# A nanobody against a DUF1508 domain-containing protein

## The starting interface

The starting design is a 125-residue nanobody that sits across a mostly helical face of its target, a DUF1508 domain-containing protein from Alphaproteobacteria. All structures here are predicted, and all binding changes are computed from them rather than measured.

Target sequence: MDPSHGKRRVLHSLESAERDRCVDIFMRPDGSFGFEAYRKDGEDGRGWYAIGGFEGVRYTSRLEAVAAARANVGWVDWDRHREELQNS

Starting nanobody: QVQLQESGGGLVQAGGSLRLSCAASGRTSSIYAMGWFRQAPGKEREFVATIFTFLDETYYTDSVKGRFTISRDNAKNTVYLQMNSLKPDDTAVYYCAAAVNLLGTVSGPKIYNYWGQGTQVTVSS

Numbering is sequential along each chain and follows no antibody scheme. In CDR1, binder Tyr32 rests against target Arg70 and Ala71. In CDR2, binder Phe52, Glu57 and Tyr59 meet the target between Ser61 and Ala67, while binder Phe54 and Leu55 reach toward target Arg82, Leu85 and Gln86. In CDR3, binder Asn101, Leu102 and Leu103 lie between the target's loop around Tyr59 and its helix at Asn72, and binder Val106 leans on target Glu64.

Each variant is built from and compared with the reference, the best design so far. All substitutions are in the binder.

## CDR3 and its neighbours at the interface

Changing leucine 102 to isoleucine and leucine 103 to valine gives a large predicted loss. In the reference, Leu102 lies against target Ala67 and Ala68, and Leu103 against target Phe35, Phe54 and Asn72. The variant cannot be placed reliably. Both new side chains branch next to the backbone, which may spoil the fit even though they remain hydrophobic.

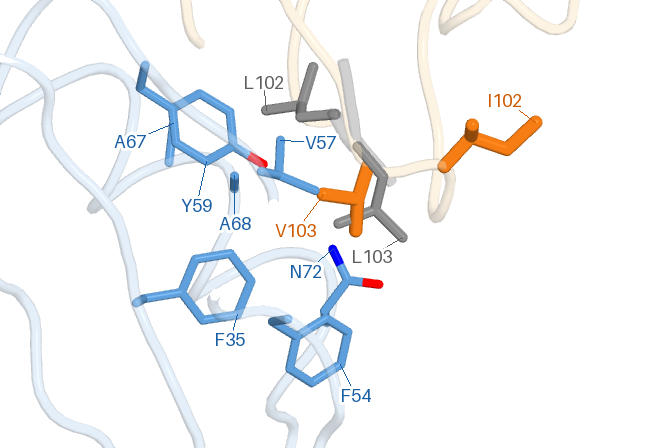
Leucine 102 to isoleucine and leucine 103 to valine, with old side chains gray, new ones orange, and target residues including Phe35, Phe54 and Ala68 blue. Dashes in these pictures mark polar contacts in a single prediction; some don't hold up in repeat predictions, and the text doesn't count them.

With glycine 104 to leucine and valine 106 to isoleucine, predicted affinity falls steeply. Binder Gly104 only grazes target Val57, Tyr59 and Glu64, while binder Val106 sits against that same glutamate. No dependable binding mode remains. The loop may lack room for the extra bulk, though the two effects cannot be separated.

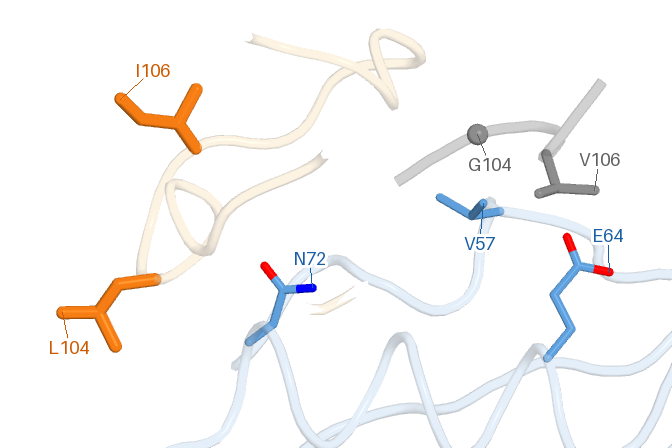
Glycine 104 to leucine and valine 106 to isoleucine, overlaid on the reference pose beside target Val57, Glu64 and Asn72.

The variant with tyrosine 59 to phenylalanine and valine 106 to lysine is a much poorer predicted binder. It gives up the hydroxyl suited to the hydrogen bond with target Ser61, along with the compact side chain resting on target Glu64. Lysine could in principle pair with that glutamate, but the placement is too uncertain to support such a contact.

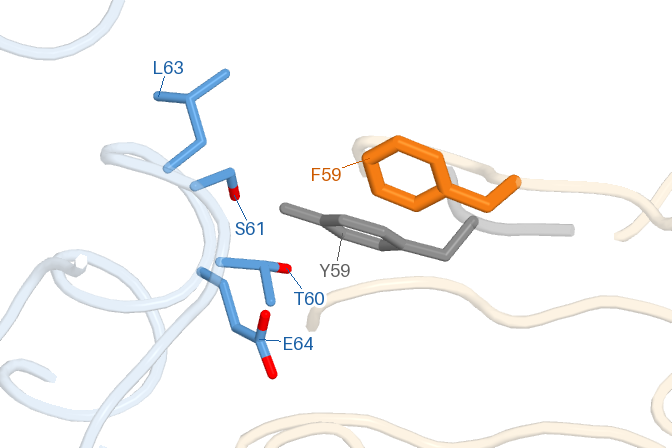
Tyrosine 59 to phenylalanine, with target Thr60, Ser61, Leu63 and Glu64.

Glycine 104 to valine together with threonine 105 to lysine is predicted to be strongly deleterious. Both original residues brush target Glu64, and the variant has no well-defined position. Again a lysine near this acid fails to yield a gain, although any benefit could be hidden by the branched valine next to it.

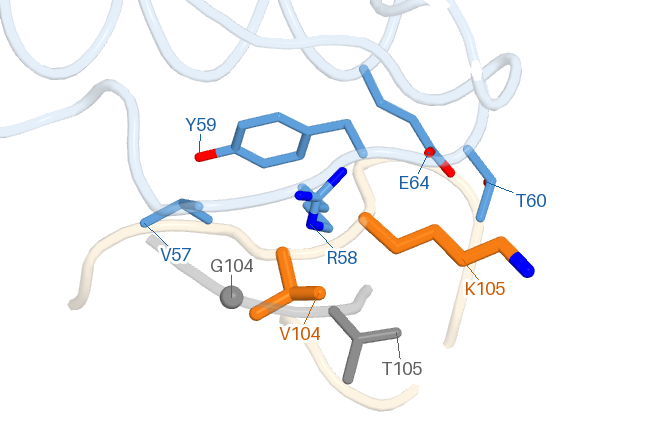
Glycine 104 to valine and threonine 105 to lysine, near target Val57, Tyr59 and Glu64.

Glycine 104 to proline, on its own, brings a large predicted loss. The glycine makes only marginal contact around target Val57, yet the complex becomes uncertain once it is replaced. Proline restricts the backbone and removes its amide hydrogen, so the likely cost is to the shape of the loop.

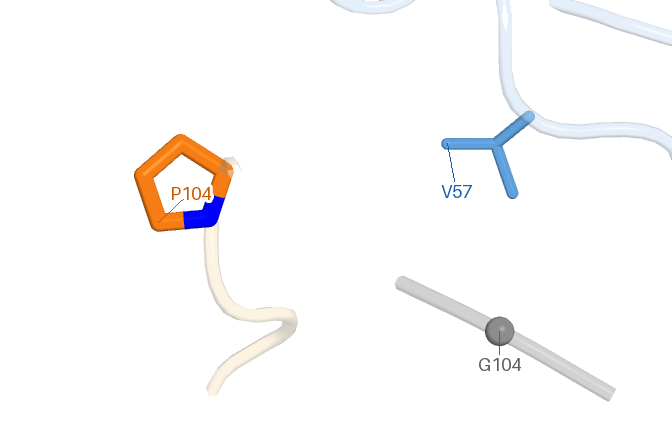
Glycine 104 to proline, overlaid on the reference pose beside target Val57.

When leucine 55 to isoleucine is paired with threonine 105 to phenylalanine, predicted affinity falls sharply. The first reshapes a side chain lying on target Leu85 and Gln86, and the second puts a large nonpolar ring near target Glu64. Either could be responsible, and there is no reliable complex to tell them apart.

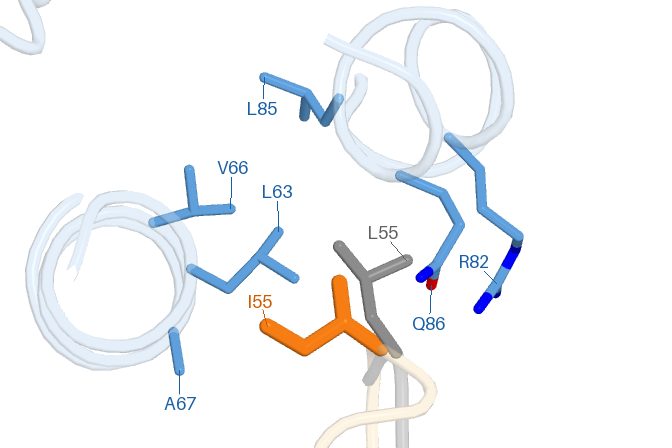
Leucine 55 to isoleucine, among target residues including Leu63, Leu85 and Gln86.

Glycine 104 to alanine makes a poorer predicted binder. Alanine keeps the same faint contacts with target Val57, Tyr59 and Glu64, but binder Tyr32 leaves target Arg70, binder Asn101 loses its backbone hydrogen bond to target Asn72, and binder Leu103 leaves target Phe35. Even a methyl group appears to disturb the loop's seating, consistent with the heavier losses in variants with larger residues here.

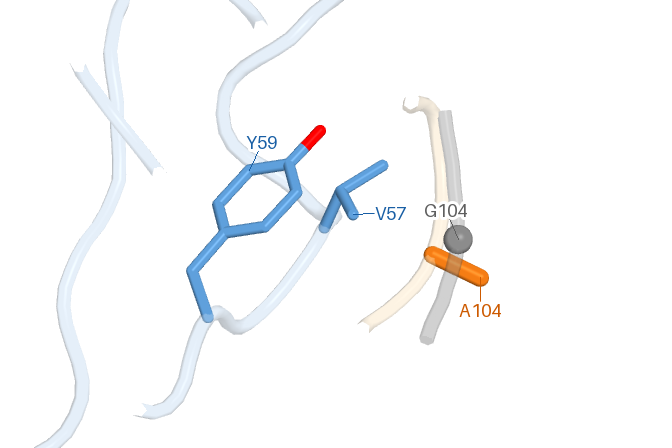
Glycine 104 to alanine, beside target Val57 and Tyr59.

## The three loops along the target's helices

Phenylalanine 54 to leucine with tyrosine 59 to aspartate produces a large predicted loss. Binder Phe54 nestles among target Val66, Arg70, Trp78, Arg82 and Leu85, a site that leucine may underfill. Aspartate replaces the partner of target Ser61 with a short acid that might also repel target Glu64. The variant has no trustworthy placement to confirm either idea.

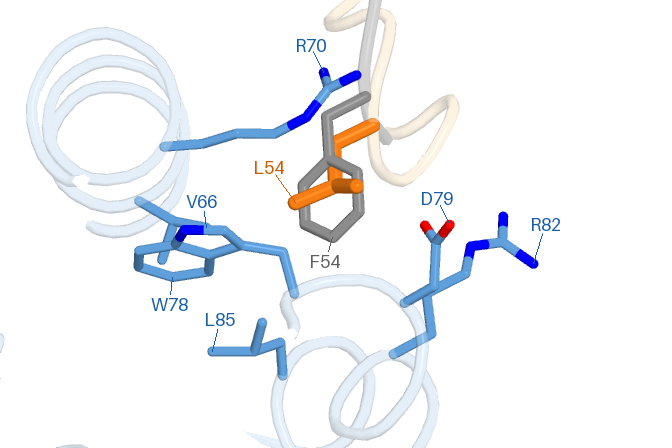
Phenylalanine 54 to leucine, among target residues including Val66, Arg70, Trp78 and Arg82.

Combining tyrosine 32 to leucine with leucine 55 to phenylalanine is predicted to be highly deleterious. One aromatic ring is removed beside target Arg70 and Ala71, and another is added by target Leu85 and Gln86. The resulting binding mode is unresolved, and the old contacts do not explain the size of the loss.

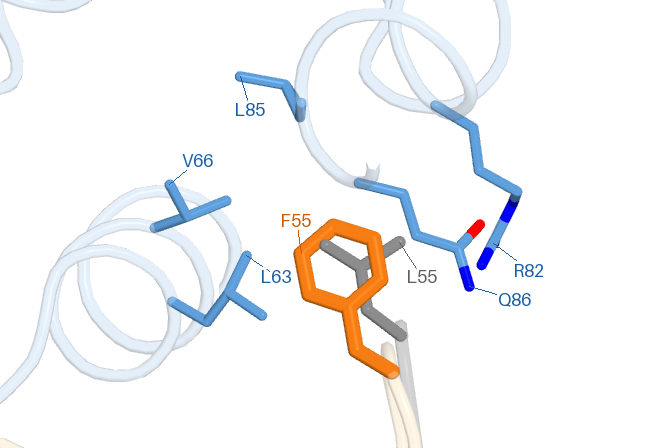
Leucine 55 to phenylalanine, with target Leu63, Val66, Arg82, Leu85 and Gln86.

Predicted affinity falls a long way with leucine 102 to valine alone. The leucine covers target Ala67 and Ala68 and makes a backbone hydrogen bond to target Tyr59, whereas valine merely skims target Val57. The nanobody shifts: its Tyr32 slides from target Arg70 and Ala71 onto Ala67 and Ala68, and its Asn101 loses the bond to target Asn72. Leucine's reach probably helps hold the interface in register.

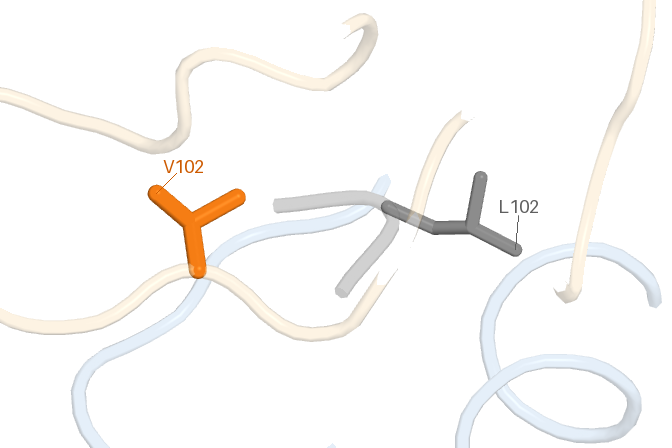
Leucine 102 to valine, with the earlier binder overlaid on the variant's pose.

Leucine 55 to asparagine plus asparagine 101 to aspartate yields a far poorer predicted binder. A polar amide replaces the hydrophobic contact with target Leu85, and a charge appears at the residue that forms a backbone hydrogen bond with target Asn72. Both groups may be costly to shield from water, but the variant's contacts cannot be assigned.

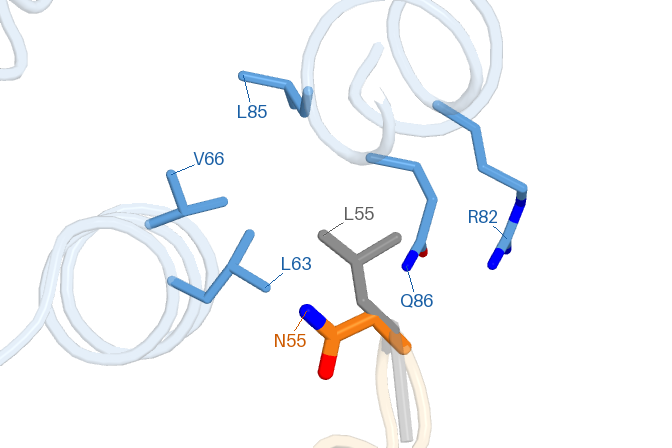
Leucine 55 to asparagine, overlaid on the reference pose near target Arg82, Leu85 and Gln86.

Phenylalanine 52 to leucine with valine 100 to leucine gives a predicted gain, and this variant becomes the reference. Binder Leu52 keeps the contact with target Ala67 but releases target Glu64, which now accepts a hydrogen bond from binder Thr105. Binder position 100 still only grazes target Ala71. Removing the ring may free the glutamate for a polar partner, although neither substitution is tested alone.

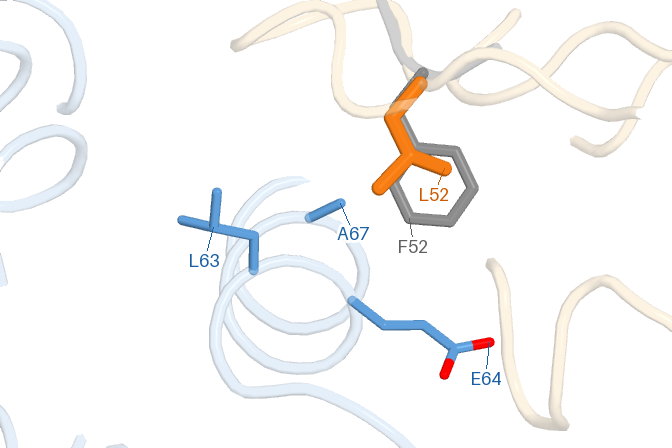
Phenylalanine 52 to leucine, with target Leu63, Glu64 and Ala67.

On this new background, threonine 105 to proline and valine 106 to glutamate cause a large predicted loss. Both original residues hydrogen-bond to target Glu64, the valine through a backbone bond, and neither replacement holds a lasting contact. The nanobody moves, drawing its Tyr32 away from target Arg70 and Ala71. Proline cannot donate a hydrogen bond, and glutamate probably repels the target's acid.

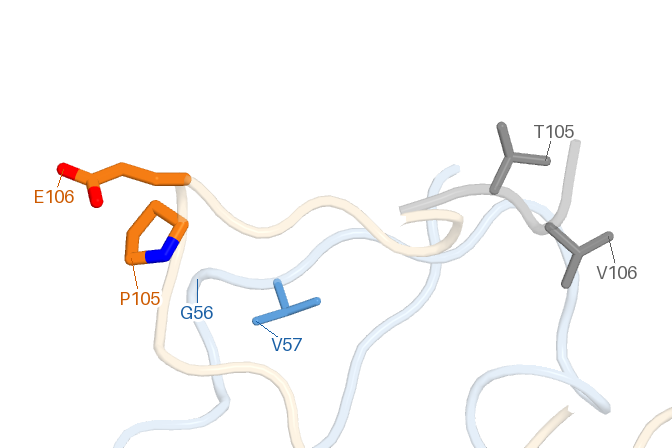
Threonine 105 to proline and valine 106 to glutamate, near target Gly56 and Val57, with the earlier binder overlaid on the variant's pose.

## Around target Ala67, Arg70 and Arg82

Threonine 53 to tyrosine with phenylalanine 54 to arginine is predicted to be severely deleterious. Binder Thr53 lies just within reach of target Arg70, and binder Phe54 contacts both target Arg70 and Arg82. Another positive charge probably suits this site badly, and the tyrosine may add crowding. No clear docking position emerges.

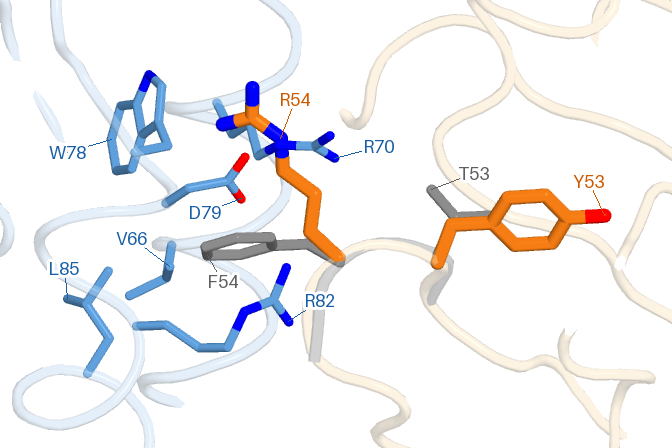
Threonine 53 to tyrosine and phenylalanine 54 to arginine, overlaid on the reference pose near target Arg70, Trp78 and Arg82.

With phenylalanine 54 to aspartate and leucine 103 to tyrosine, predicted affinity falls heavily. Aspartate might complement the target's arginines, but it cannot cover target Val66, Trp78 and Leu85 as a ring does. Tyrosine may also be too large for the spot beside target Phe35 and Phe54. The complex is too uncertain to apportion the loss.

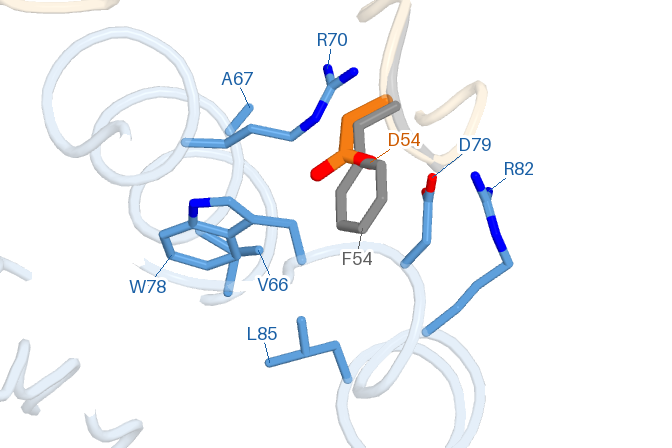
Phenylalanine 54 to aspartate, overlaid on the reference pose near target Arg70, Trp78, Asp79 and Arg82.

Leucine 55 to phenylalanine, by itself, is predicted to be about neutral and is not kept. The ring retains target Leu85 and Gln86 and also reaches target Leu63 and Arg82. However, binder Phe54 loses contact with target Leu85, and binder Tyr59 with target Glu64, so the changes plausibly cancel.

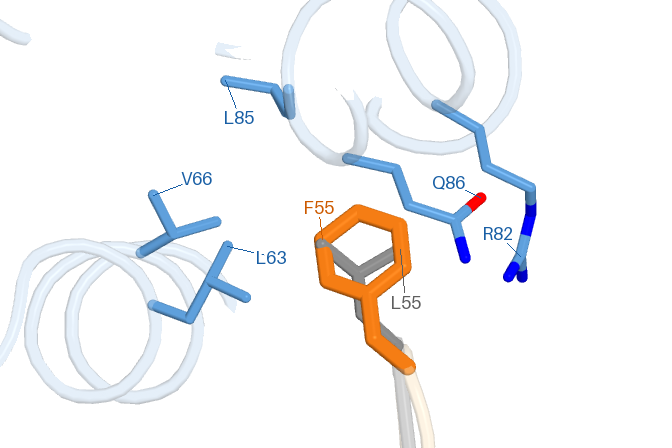
Leucine 55 to phenylalanine, beside target Leu63, Val66, Arg82, Leu85 and Gln86.

The variant carrying leucine 52 to tyrosine and asparagine 101 to tyrosine is a much poorer predicted binder. In the reference, Leu52 meets target Ala67 and Asn101 has its backbone hydrogen bond with target Asn72. Bulky rings at both positions may keep the loops from settling against the helix, though the variant's placement is undetermined.

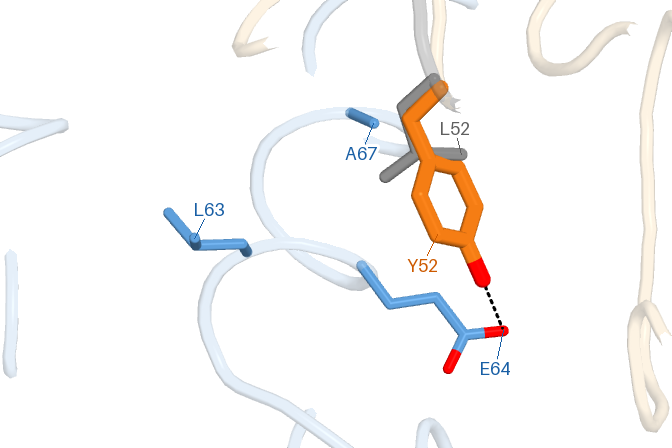
Leucine 52 to tyrosine, with target Leu63, Glu64 and Ala67.

Tyrosine 32 to asparagine is predicted to be beneficial and joins the reference. The smaller residue still touches target Ala71 but no longer lies against target Arg70, while binder Leu55 gains contact with target Arg82. A compact polar side chain may let the neighbouring loop settle better, though the contacts explain this gain only in part.

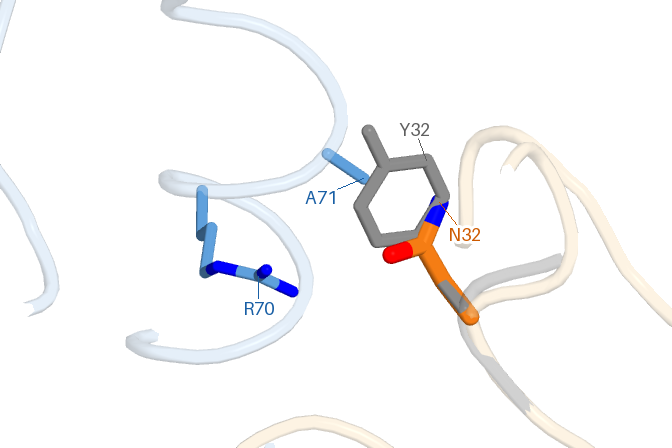
Tyrosine 32 to asparagine, beside target Arg70 and Ala71.

With phenylalanine 54 to tyrosine and leucine 55 to phenylalanine, predicted affinity rises, and both are kept. Binder Tyr54 stays against target Arg70 and Arg82, keeps the backbone hydrogen bond to the latter, and adds a hydrogen bond to target Asp79. It gives up target Val66, Trp78 and Leu85. Binder Phe55 leaves target Arg82 and spreads over target Leu63, Val66, Ala67, Leu85 and Gln86, with a backbone hydrogen bond to the glutamine.

Elsewhere, binder Tyr59 settles onto target Ser61, and binder Lys76 comes near target Arg82, a possible repulsion. The rings seem to divide the work, with Phe55 covering hydrophobic surface that Tyr54 vacates. Phe55 alone is neutral on an earlier background and Tyr54 is never tried alone, so the gain belongs to the pair.

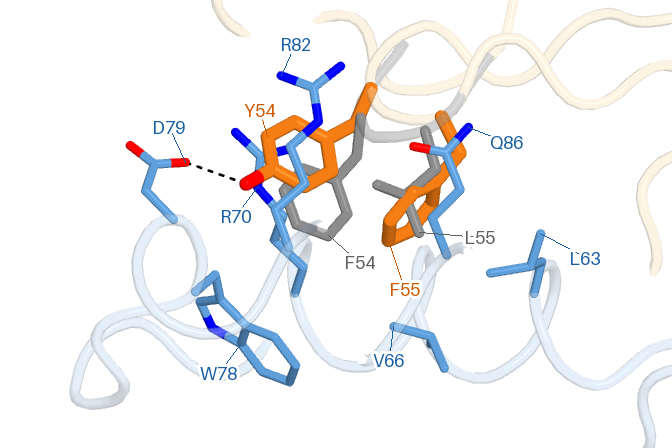
Phenylalanine 54 to tyrosine and leucine 55 to phenylalanine, among target residues including Leu63, Arg70, Asp79, Arg82 and Gln86.

## The whole interface

The best design carries tyrosine 32 to asparagine, phenylalanine 52 to leucine, phenylalanine 54 to tyrosine, leucine 55 to phenylalanine and valine 100 to leucine. It is a far better predicted binder than the start, and its interface is modelled with confidence. In this complex, binder Asn32 hydrogen-bonds to target Arg70, and binder Leu52 touches target Leu63 as well as Ala67.

Final nanobody: QVQLQESGGGLVQAGGSLRLSCAASGRTSSINAMGWFRQAPGKEREFVATILTYFDETYYTDSVKGRFTISRDNAKNTVYLQMNSLKPDDTAVYYCAAALNLLGTVSGPKIYNYWGQGTQVTVSS

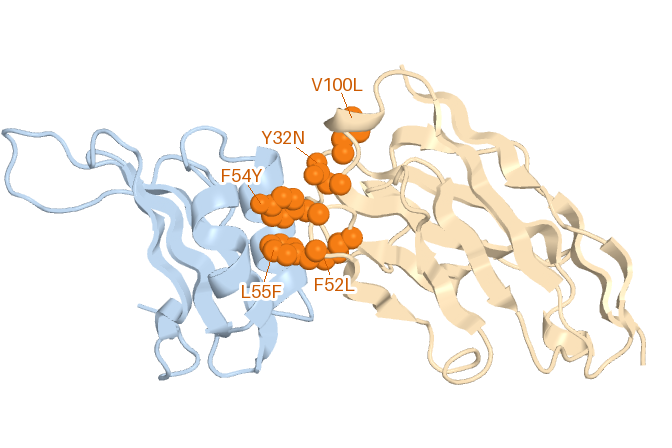
The final complex, with the target pale blue, the binder pale orange and side chains that differ from the start as orange spheres.

In CDR2, the predictions favor an aromatic residue at binder position 54, against target Arg70 and Arg82. The best combination tried is tyrosine there, reaching target Asp79, with phenylalanine at 55 covering target Leu63, Val66 and Leu85. They also favor keeping binder Tyr59 for target Ser61, asparagine at binder position 32, and leucines at 52 and 100, which are supported only as a pair.

In CDR3, they favor the original Asn101 to Val106 segment. Its leucines at 102 and 103 cover the target's alanines and phenylalanines, its glycine at 104 appears to preserve the loop's shape, and its Thr105 and Val106 offer hydrogen bonds to target Glu64.

The clearest things to avoid are a side chain at binder position 104 and shortening Leu102 to valine. Charged residues at 54, 101, 105 or 106 also accompany large predicted losses, though always alongside another substitution. Overall, the predictions favor closely fitted hydrophobic side chains and neutral hydrogen-bond partners over added charge.